# Side-chain replacements in a minibinder against a DUF3151 protein

The surface this binder covers is a mostly helical patch on a DUF3151 domain-containing protein from Actinomycetes, where hydrophobic side chains lie alongside several arginines. The 80-residue minibinder meets it mainly through its third helix.

Target sequence: MTETHPNLLATAVRVELPSDPAFDAIREAGKDGFLEVAARYPESSLVWALLAEACLRDDRLEMSISAYAYARTGYHRGLDALRRNGWKGSGQIPWEHVPNRGFLRCLWALSVAAGRIGEVEEQQRCAQFLRDSSEEAYRALAQ

Starting binder: STEALREAFEILYGKFQKYIKKNPDATNAEARAALEKFLEEEIEKHKGGEITTFDFVIAFAIILTLFIESEDFRKSLLKN

Co-folded model of the target and the binder:
């Protein structure tokens, strides 16, 4: 947690990521090439979120480990993008801003995957980070 | 495999497109429920085949994300 009490700068800051070219590429490729899109845009949190979430539909250990790896990758790529776009370690990352959703989805998937493999502190950290960044995202993803 | 995932996408996309053409005013919840039903059907139908459950689940996630988040994708479902 970067701040235990609200501060005006952190509360006022809203980070909105630019459009994700992987989203457009997925839409255009549609019928083929998702893994090719993922390879072309490894910086996209969205492609990693899709992979992580697919793995999480199956609670076997192999799938939980894979989900963890995909979610962790997309989470860190998303942190890079957030910092390039004004994020200073805290502030709102609104769910209503569609380009933010790849990161927020990775963050939740990482929380779930961490919990499944017994990494309870990381599960709790990620869940709290999500709520601090967007309560709306938490409500959309945790239900 | 890449080919299996592409085939899973084509199958689910085709069924979903047919549903949307018949139900152009479907809500996100209704569309999701229909796509979930198609997913379950195709997983069972392809049990033991080359197209895996994982291939279908990825295809499902892609289609649903695009439907919810892309107006262009929703419009494309109503075309030929």
């Amino acid at each position: 947690m970067t701040e235990t009490h609200p501060n005006l700068l952190a509360t006022a800051v809203r980070v909105e990521l630019p459009s994700d070219p992987a989203f457009d590429a997925i839409r255009e490729a549609g019928k083929d090439g998702f893994l090719e899109v993922a390879a072309r845009y490894p910086e996209s949190s969205l492609v990693w979120a899709l992979l992580a979430e697919a793995c999480l539909r199956d609670d076997r250990l192999e799938m939980s480990i894979s989900a963890y790896a995909y979610a962790r990758t997309g989470y860190h790529r998303g942190l890079d993008a957030l910092r390039r776009n004004g994020w200073k370690g805290s502030g709102q990352i609104p769910w209503e801003h569609v380009p933010n959703r790849g990161f927020l989805r990775c963050l939740w998937a990482l929380s779930v995957a961490a919990g499944r493999i017994g990494e309870v502190e990381e599960q709790q950290r990620c869940a709290q980070f999500l709520r601090d960044s967007s309560e709306e995202a938490y409500r959309a993803l945790a239900q | 495999s890449t080919e299996a995932l592409r085939e899973a996408f084509e199958i689910l996309y085709g069924k979903f497109q047919k549903y949307i053409k018949k139900n152009p005013d479907a809500t996100n919840a209704e569309a999701r429920a229909a796509l979930e039903k198609f997913l379950e059907e195709e997983i069972e139908k392809h049990k033991g085949g080359e197209i895996t459950t994982f291939d279908f689940v990825i295809a499902f996630a892609i289609i649903l994300t695009l439907f919810i988040e892309s107006e262009d994708f929703r419009k494309s479902l109503l075309k030929n």

All complexes here are computer models, and the binding outcomes are predictions drawn from them, not measurements. Each step makes one replacement in the parent sequence, meaning the best design so far, and only an improvement is carried forward.

## Helix 3 and its flanking helices

Due to F54→Y, in binder helix 3, the predicted interaction is undermined. The phenylalanine rests against target A54 and C55, whereas the tyrosine variant cannot be placed on the target with confidence. The only addition is a hydroxyl, which may lack room or a hydrogen-bond partner at this largely nonpolar spot.

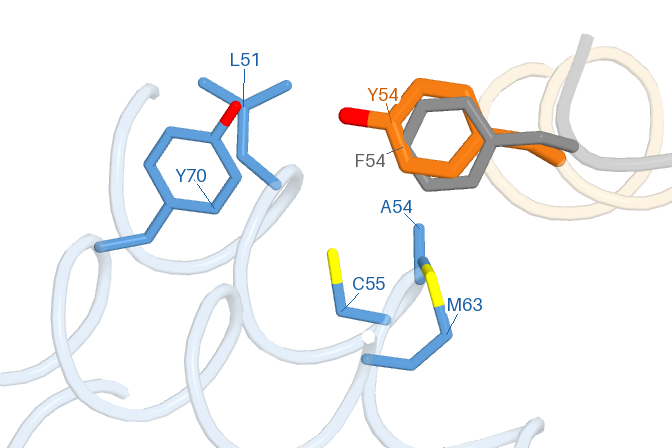
F54→Y near target L51, A54 and C55, with the old side chain gray, the new one orange and target residues blue. Each close-up shows one of several predicted models, with close polar atoms joined by dashes; only those that persist from model to model count as bonds in the text.

Next is F73→V, in binder helix 4: predicted binding deteriorates versus the parent sequence. F73 lies against target R27, and with valine no reliable complex emerges. An aromatic ring can cover much of an arginine side chain, and valine is probably too short to do so.

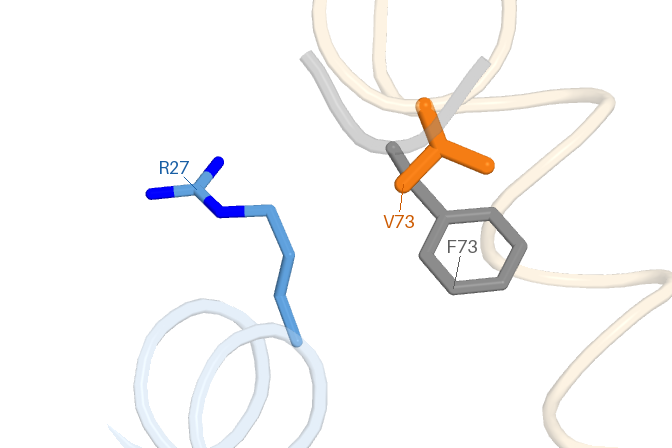
F73→V beside target R27.

E10→D, in helix 1, is predicted to leave the design about as good a binder as before. The glutamate has no consistent partner, while the aspartate touches target K31. Elsewhere, binder R32 comes close to the likewise positive target R57. The two effects may offset each other, and E10 stays.

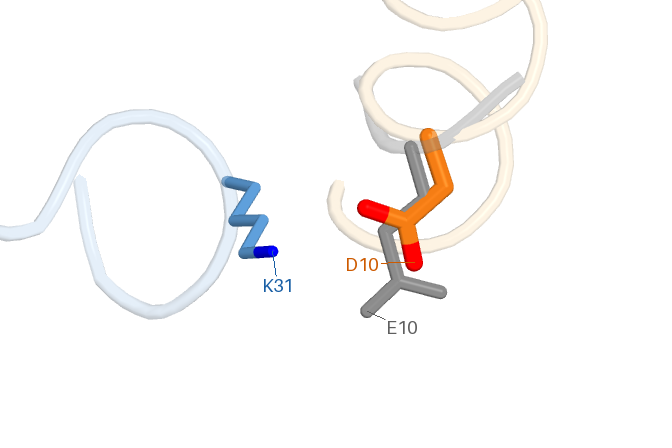
E10→D beside target K31.

When T65→E is applied to binder helix 3, contact with the target is expected to weaken sharply. T65 hydrogen-bonds to target R105. Glutamate might look like a natural partner for arginine, yet the variant has no dependable binding mode. Perhaps the longer side chain overshoots and puts its charge near hydrophobic target residues.

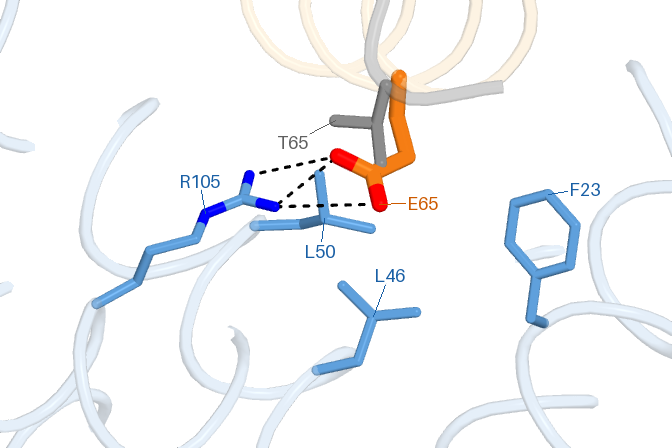
T65→E with target F23, L46, L50 and R105.

The T2→I mutant is predicted to bind less avidly than the parent sequence. Binder T2 only grazes target E36, and the isoleucine variant's placement is uncertain. So slight a contact does not explain the loss. Threonine often stabilizes the start of a helix, so the cause may lie within the binder.

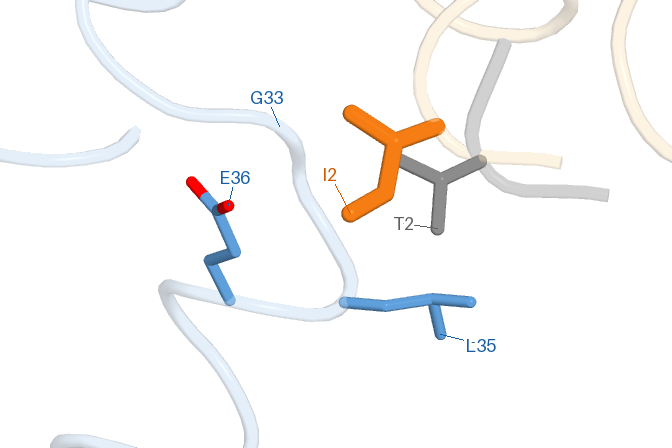
T2→I with target G33, L35 and E36.

The I58→W mutant is classed, by prediction, as strongly affinity-reducing. From binder helix 3, I58 nestles against target F34, L51 and A54, all nonpolar. Tryptophan yields no convincing complex, which suggests that its double ring is too large for the space.

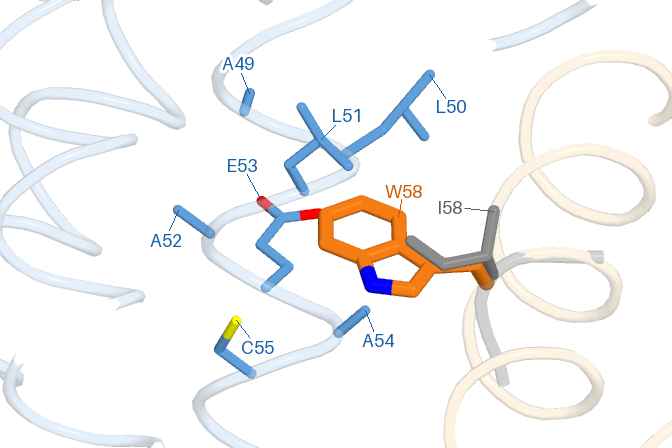
I58→W laid onto the parent's pose, with target L50, L51, A54 and their neighbors.

Due to L66→V, further along binder helix 3, the modeled interaction is badly undermined. Leucine spans target F23, I26 and R27, while the valine variant finds no clear seat. Valine is still hydrophobic, but it is shorter and less comfortable in a helix, and either could matter.

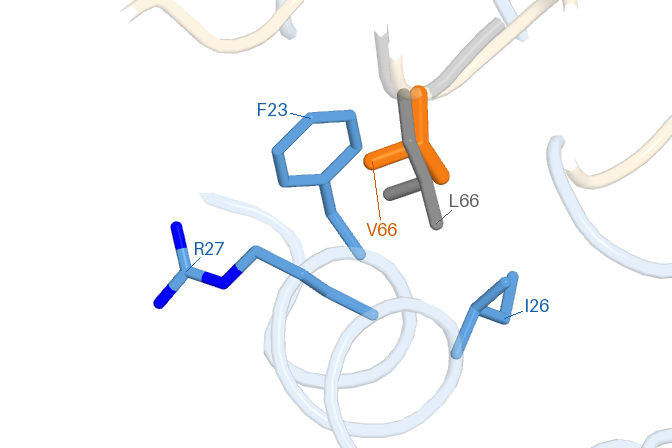
L66→V with target F23, I26 and R27.

## Where helix 1 meets the target's glycines

Take R6→N: predicted binding improves over the parent sequence. Binder R6 just brushes target K31, and asparagine makes similarly light contact with G30, K31 and G33. Removing a positive charge beside a lysine plausibly helps, as may a compact side chain so near the target backbone. N6 becomes part of the parent sequence.

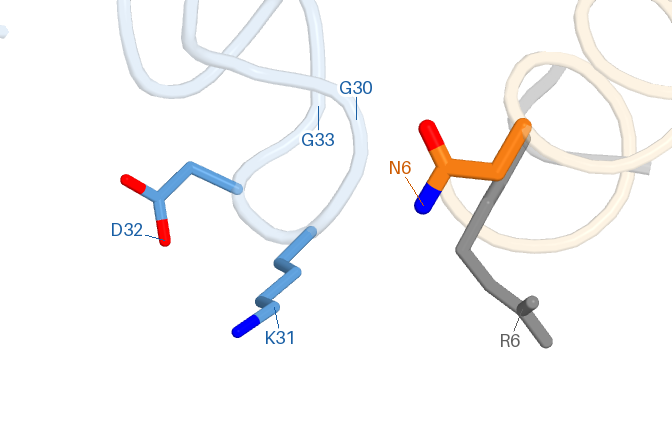
R6→N with target G30, K31, D32 and G33.

N6→Y leaves the design a far weaker binder in the prediction. The faint contacts with target G30, K31 and G33 give way to an unresolved arrangement. Tyrosine is neutral too, so avoiding positive charge is not enough. A preference for a small side chain would fit all three residues tried here.

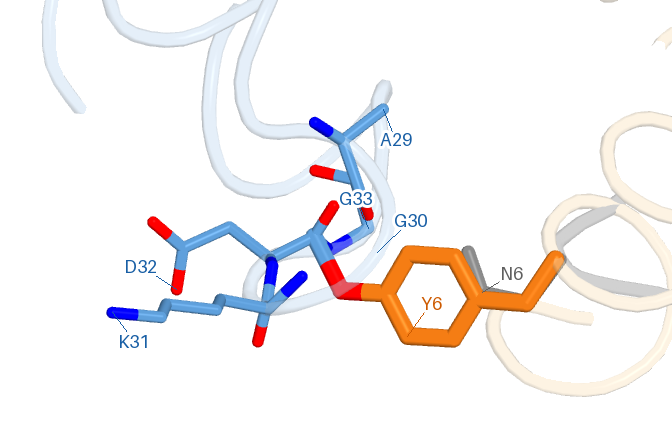
N6→Y with target residues A29 through G33.

## Along helix 3 and into the following loop

When I58→F is applied, contact with the target is expected to weaken greatly. Isoleucine's fit against target F34, L51 and A54 is replaced by no trustworthy alternative. Together with the tryptophan result, this suggests that the site accommodates broad, rigid rings poorly.

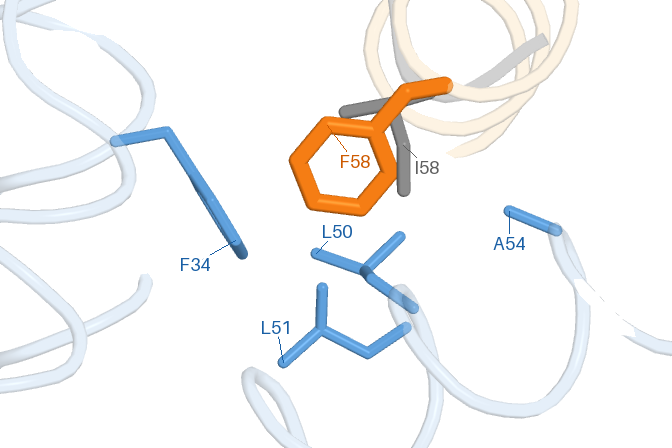
I58→F with target F34, L50, L51 and A54.

The S70→V mutant is predicted to bind much less avidly than the parent sequence. S70 sits in the loop after binder helix 3 and touches target F23, but with valine the docking is doubtful. Although a hydrophobic group beside phenylalanine sounds attractive, the branched side chain may crowd the ring or distort the turn.

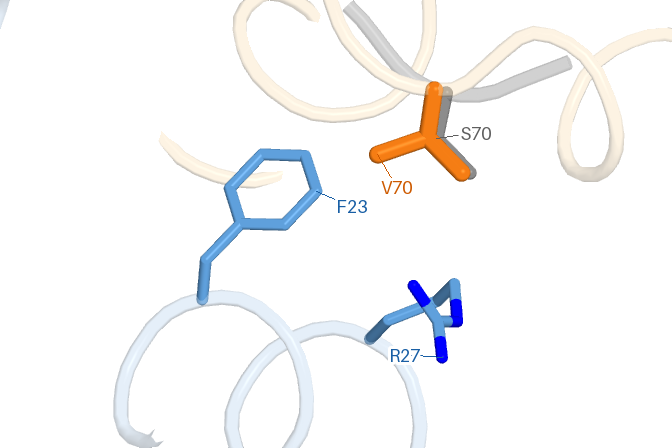
S70→V laid onto the parent's pose, with target F23 and R27.

For E69→Y, the computed verdict is strongly affinity-reducing. Binder E69 does two jobs, lying against target F23 and V98 and forming a salt bridge with R101. The tyrosine variant has no well-defined position on the target. Lost charge pairing and added bulk are both likely causes, and this step cannot separate them.

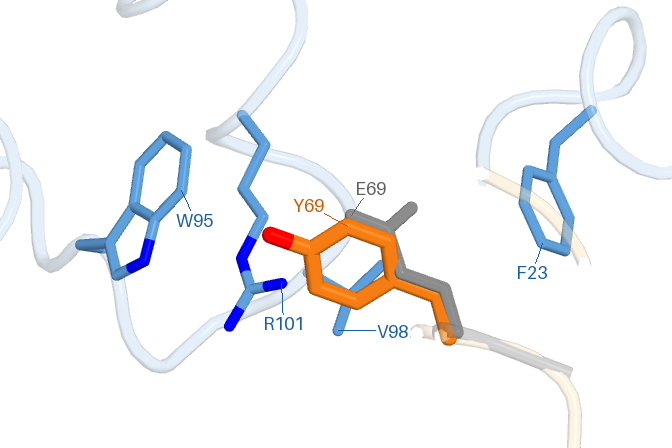
E69→Y laid onto the parent's pose, with target F23, W95, V98 and R101.

Due to V57→A, in binder helix 3, the predicted interaction is greatly reinforced. Alanine keeps valine's contacts with target A54 and R57, and binder L39, in helix 2, now reaches that arginine too. Trimming the side chain may let the helices settle closer, and alanine also favors helix formation. A57 joins N6 in the parent sequence.

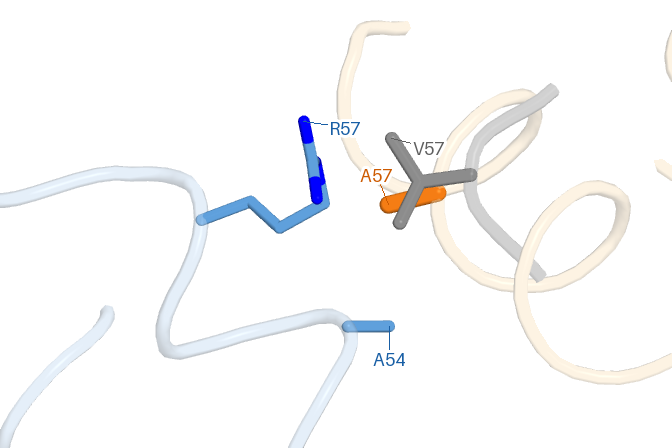
V57→A with target A54 and R57.

## The hydrophobic patch and its rim

Now F9→Y, in binder helix 1: predicted binding holds about steady. In the current parent, F9 leans on target G30 and K31. Tyrosine keeps no lasting contact, and binder A57 also loses touch with target R57. These contacts apparently contribute little in this setting, and F9 is retained.

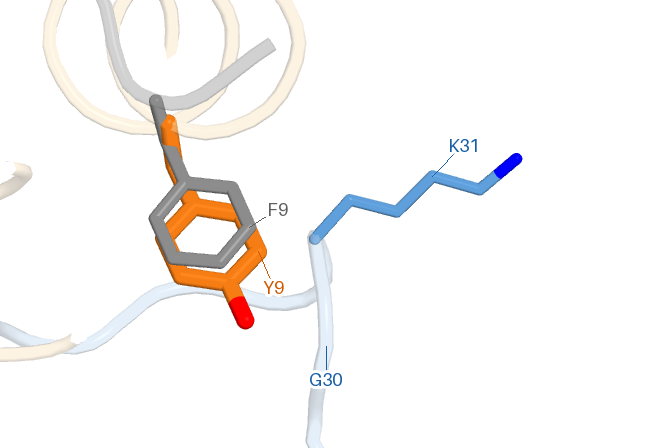
F9→Y with target G30 and K31.

I58→L is predicted to leave the design a stronger binder. Leucine still meets target F34, L51 and A54, and it adds L50. Nearby, binder F60 gains contact with target R57, and binder I62 with target L50. Leucine is the same size as isoleucine but branches farther from the backbone, so it probably fills the site better without the bulk of the two aromatics. L58 is carried forward.

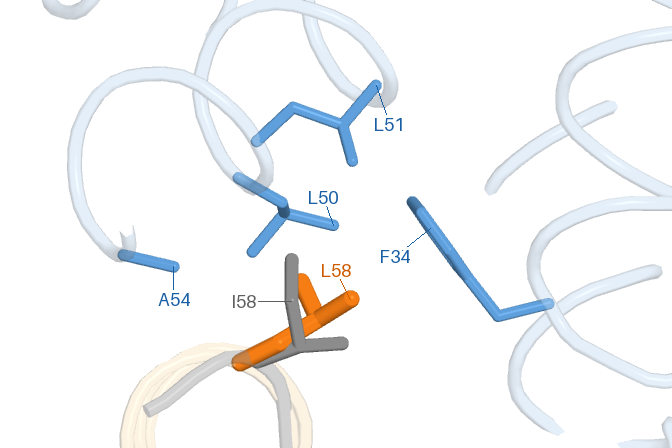
I58→L with target F34, L50, L51 and A54.

When L66→E is applied, contact with the target is expected to weaken. Glutamate still touches target F23 and R27 and even forms a salt bridge with R27. However, it loses target I26, which binder I62 picks up. The new ion pair seemingly fails to repay the cost of putting a charge on a greasy surface. As with valine, leucine's nonpolar reach appears to be missed.

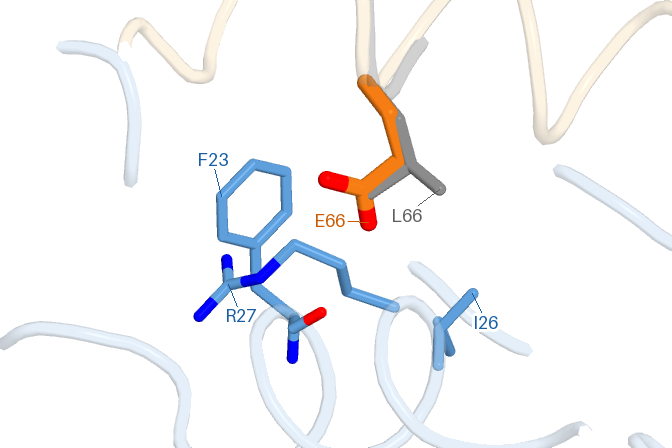
L66→E with target F23, I26 and R27.

The E36→D mutant, altered in binder helix 2, is predicted to bind much as the parent sequence does. Either acid forms a salt bridge with target R57, so charge seems to matter more than length. Binder L5 loses contact with target F34, and binder F60 with target R57, at no evident cost. E36 stays.

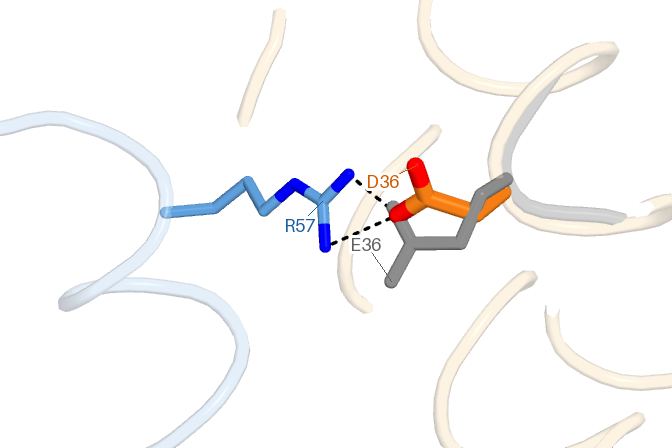
E36→D beside target R57.

## What this target wants

The best design combines R6→N, V57→A and I58→L. It has a confidently modeled interface and is predicted to bind far better than the start.

Final binder: STEALNEAFEILYGKFQKYIKKNPDATNAEARAALEKFLEEEIEKHKGGEITTFDFALAFAIILTLFIESEDFRKSLLKN

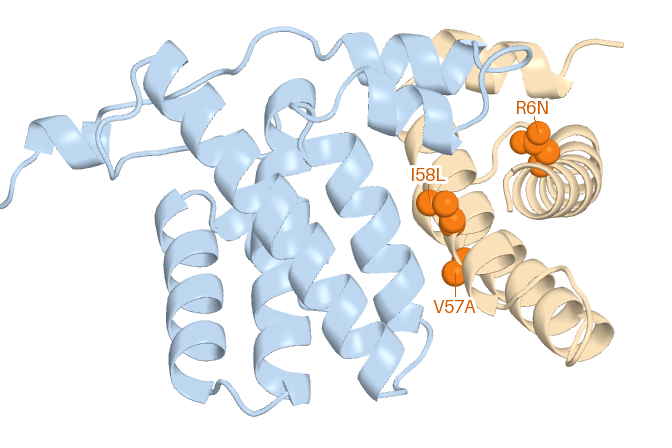
The whole final complex, with the target pale blue, the binder pale orange and the side chains that differ from the start as orange spheres.

The predictions favor an interface carried by binder helix 3, with closely fitted aliphatic side chains. That means leucine at 58 against target F34, L50, L51 and A54, leucine at 66 across target F23, I26 and R27, and a small alanine at 57. Binder L5 and I62 also cover target F34, though neither is varied here.

Around that core, the favored design gives the target's arginines partners: an acid at binder 36 for R57, threonine at 65 for R105, glutamate at 69 for R101 and phenylalanine at 73 for R27. The models also prefer phenylalanine to tyrosine at binder 54, and compact polar residues at 6 and 70. Binder positions 9, 10 and 36 tolerate the conservative replacements tried.

On the binder, the predictions argue against aromatic rings at 6, 58 and 69, valine at 57, 66, 70 and 73, and isoleucine at 2. They also disfavor glutamate at 65 and 66, so a nearby target arginine is not reason enough to add an acid.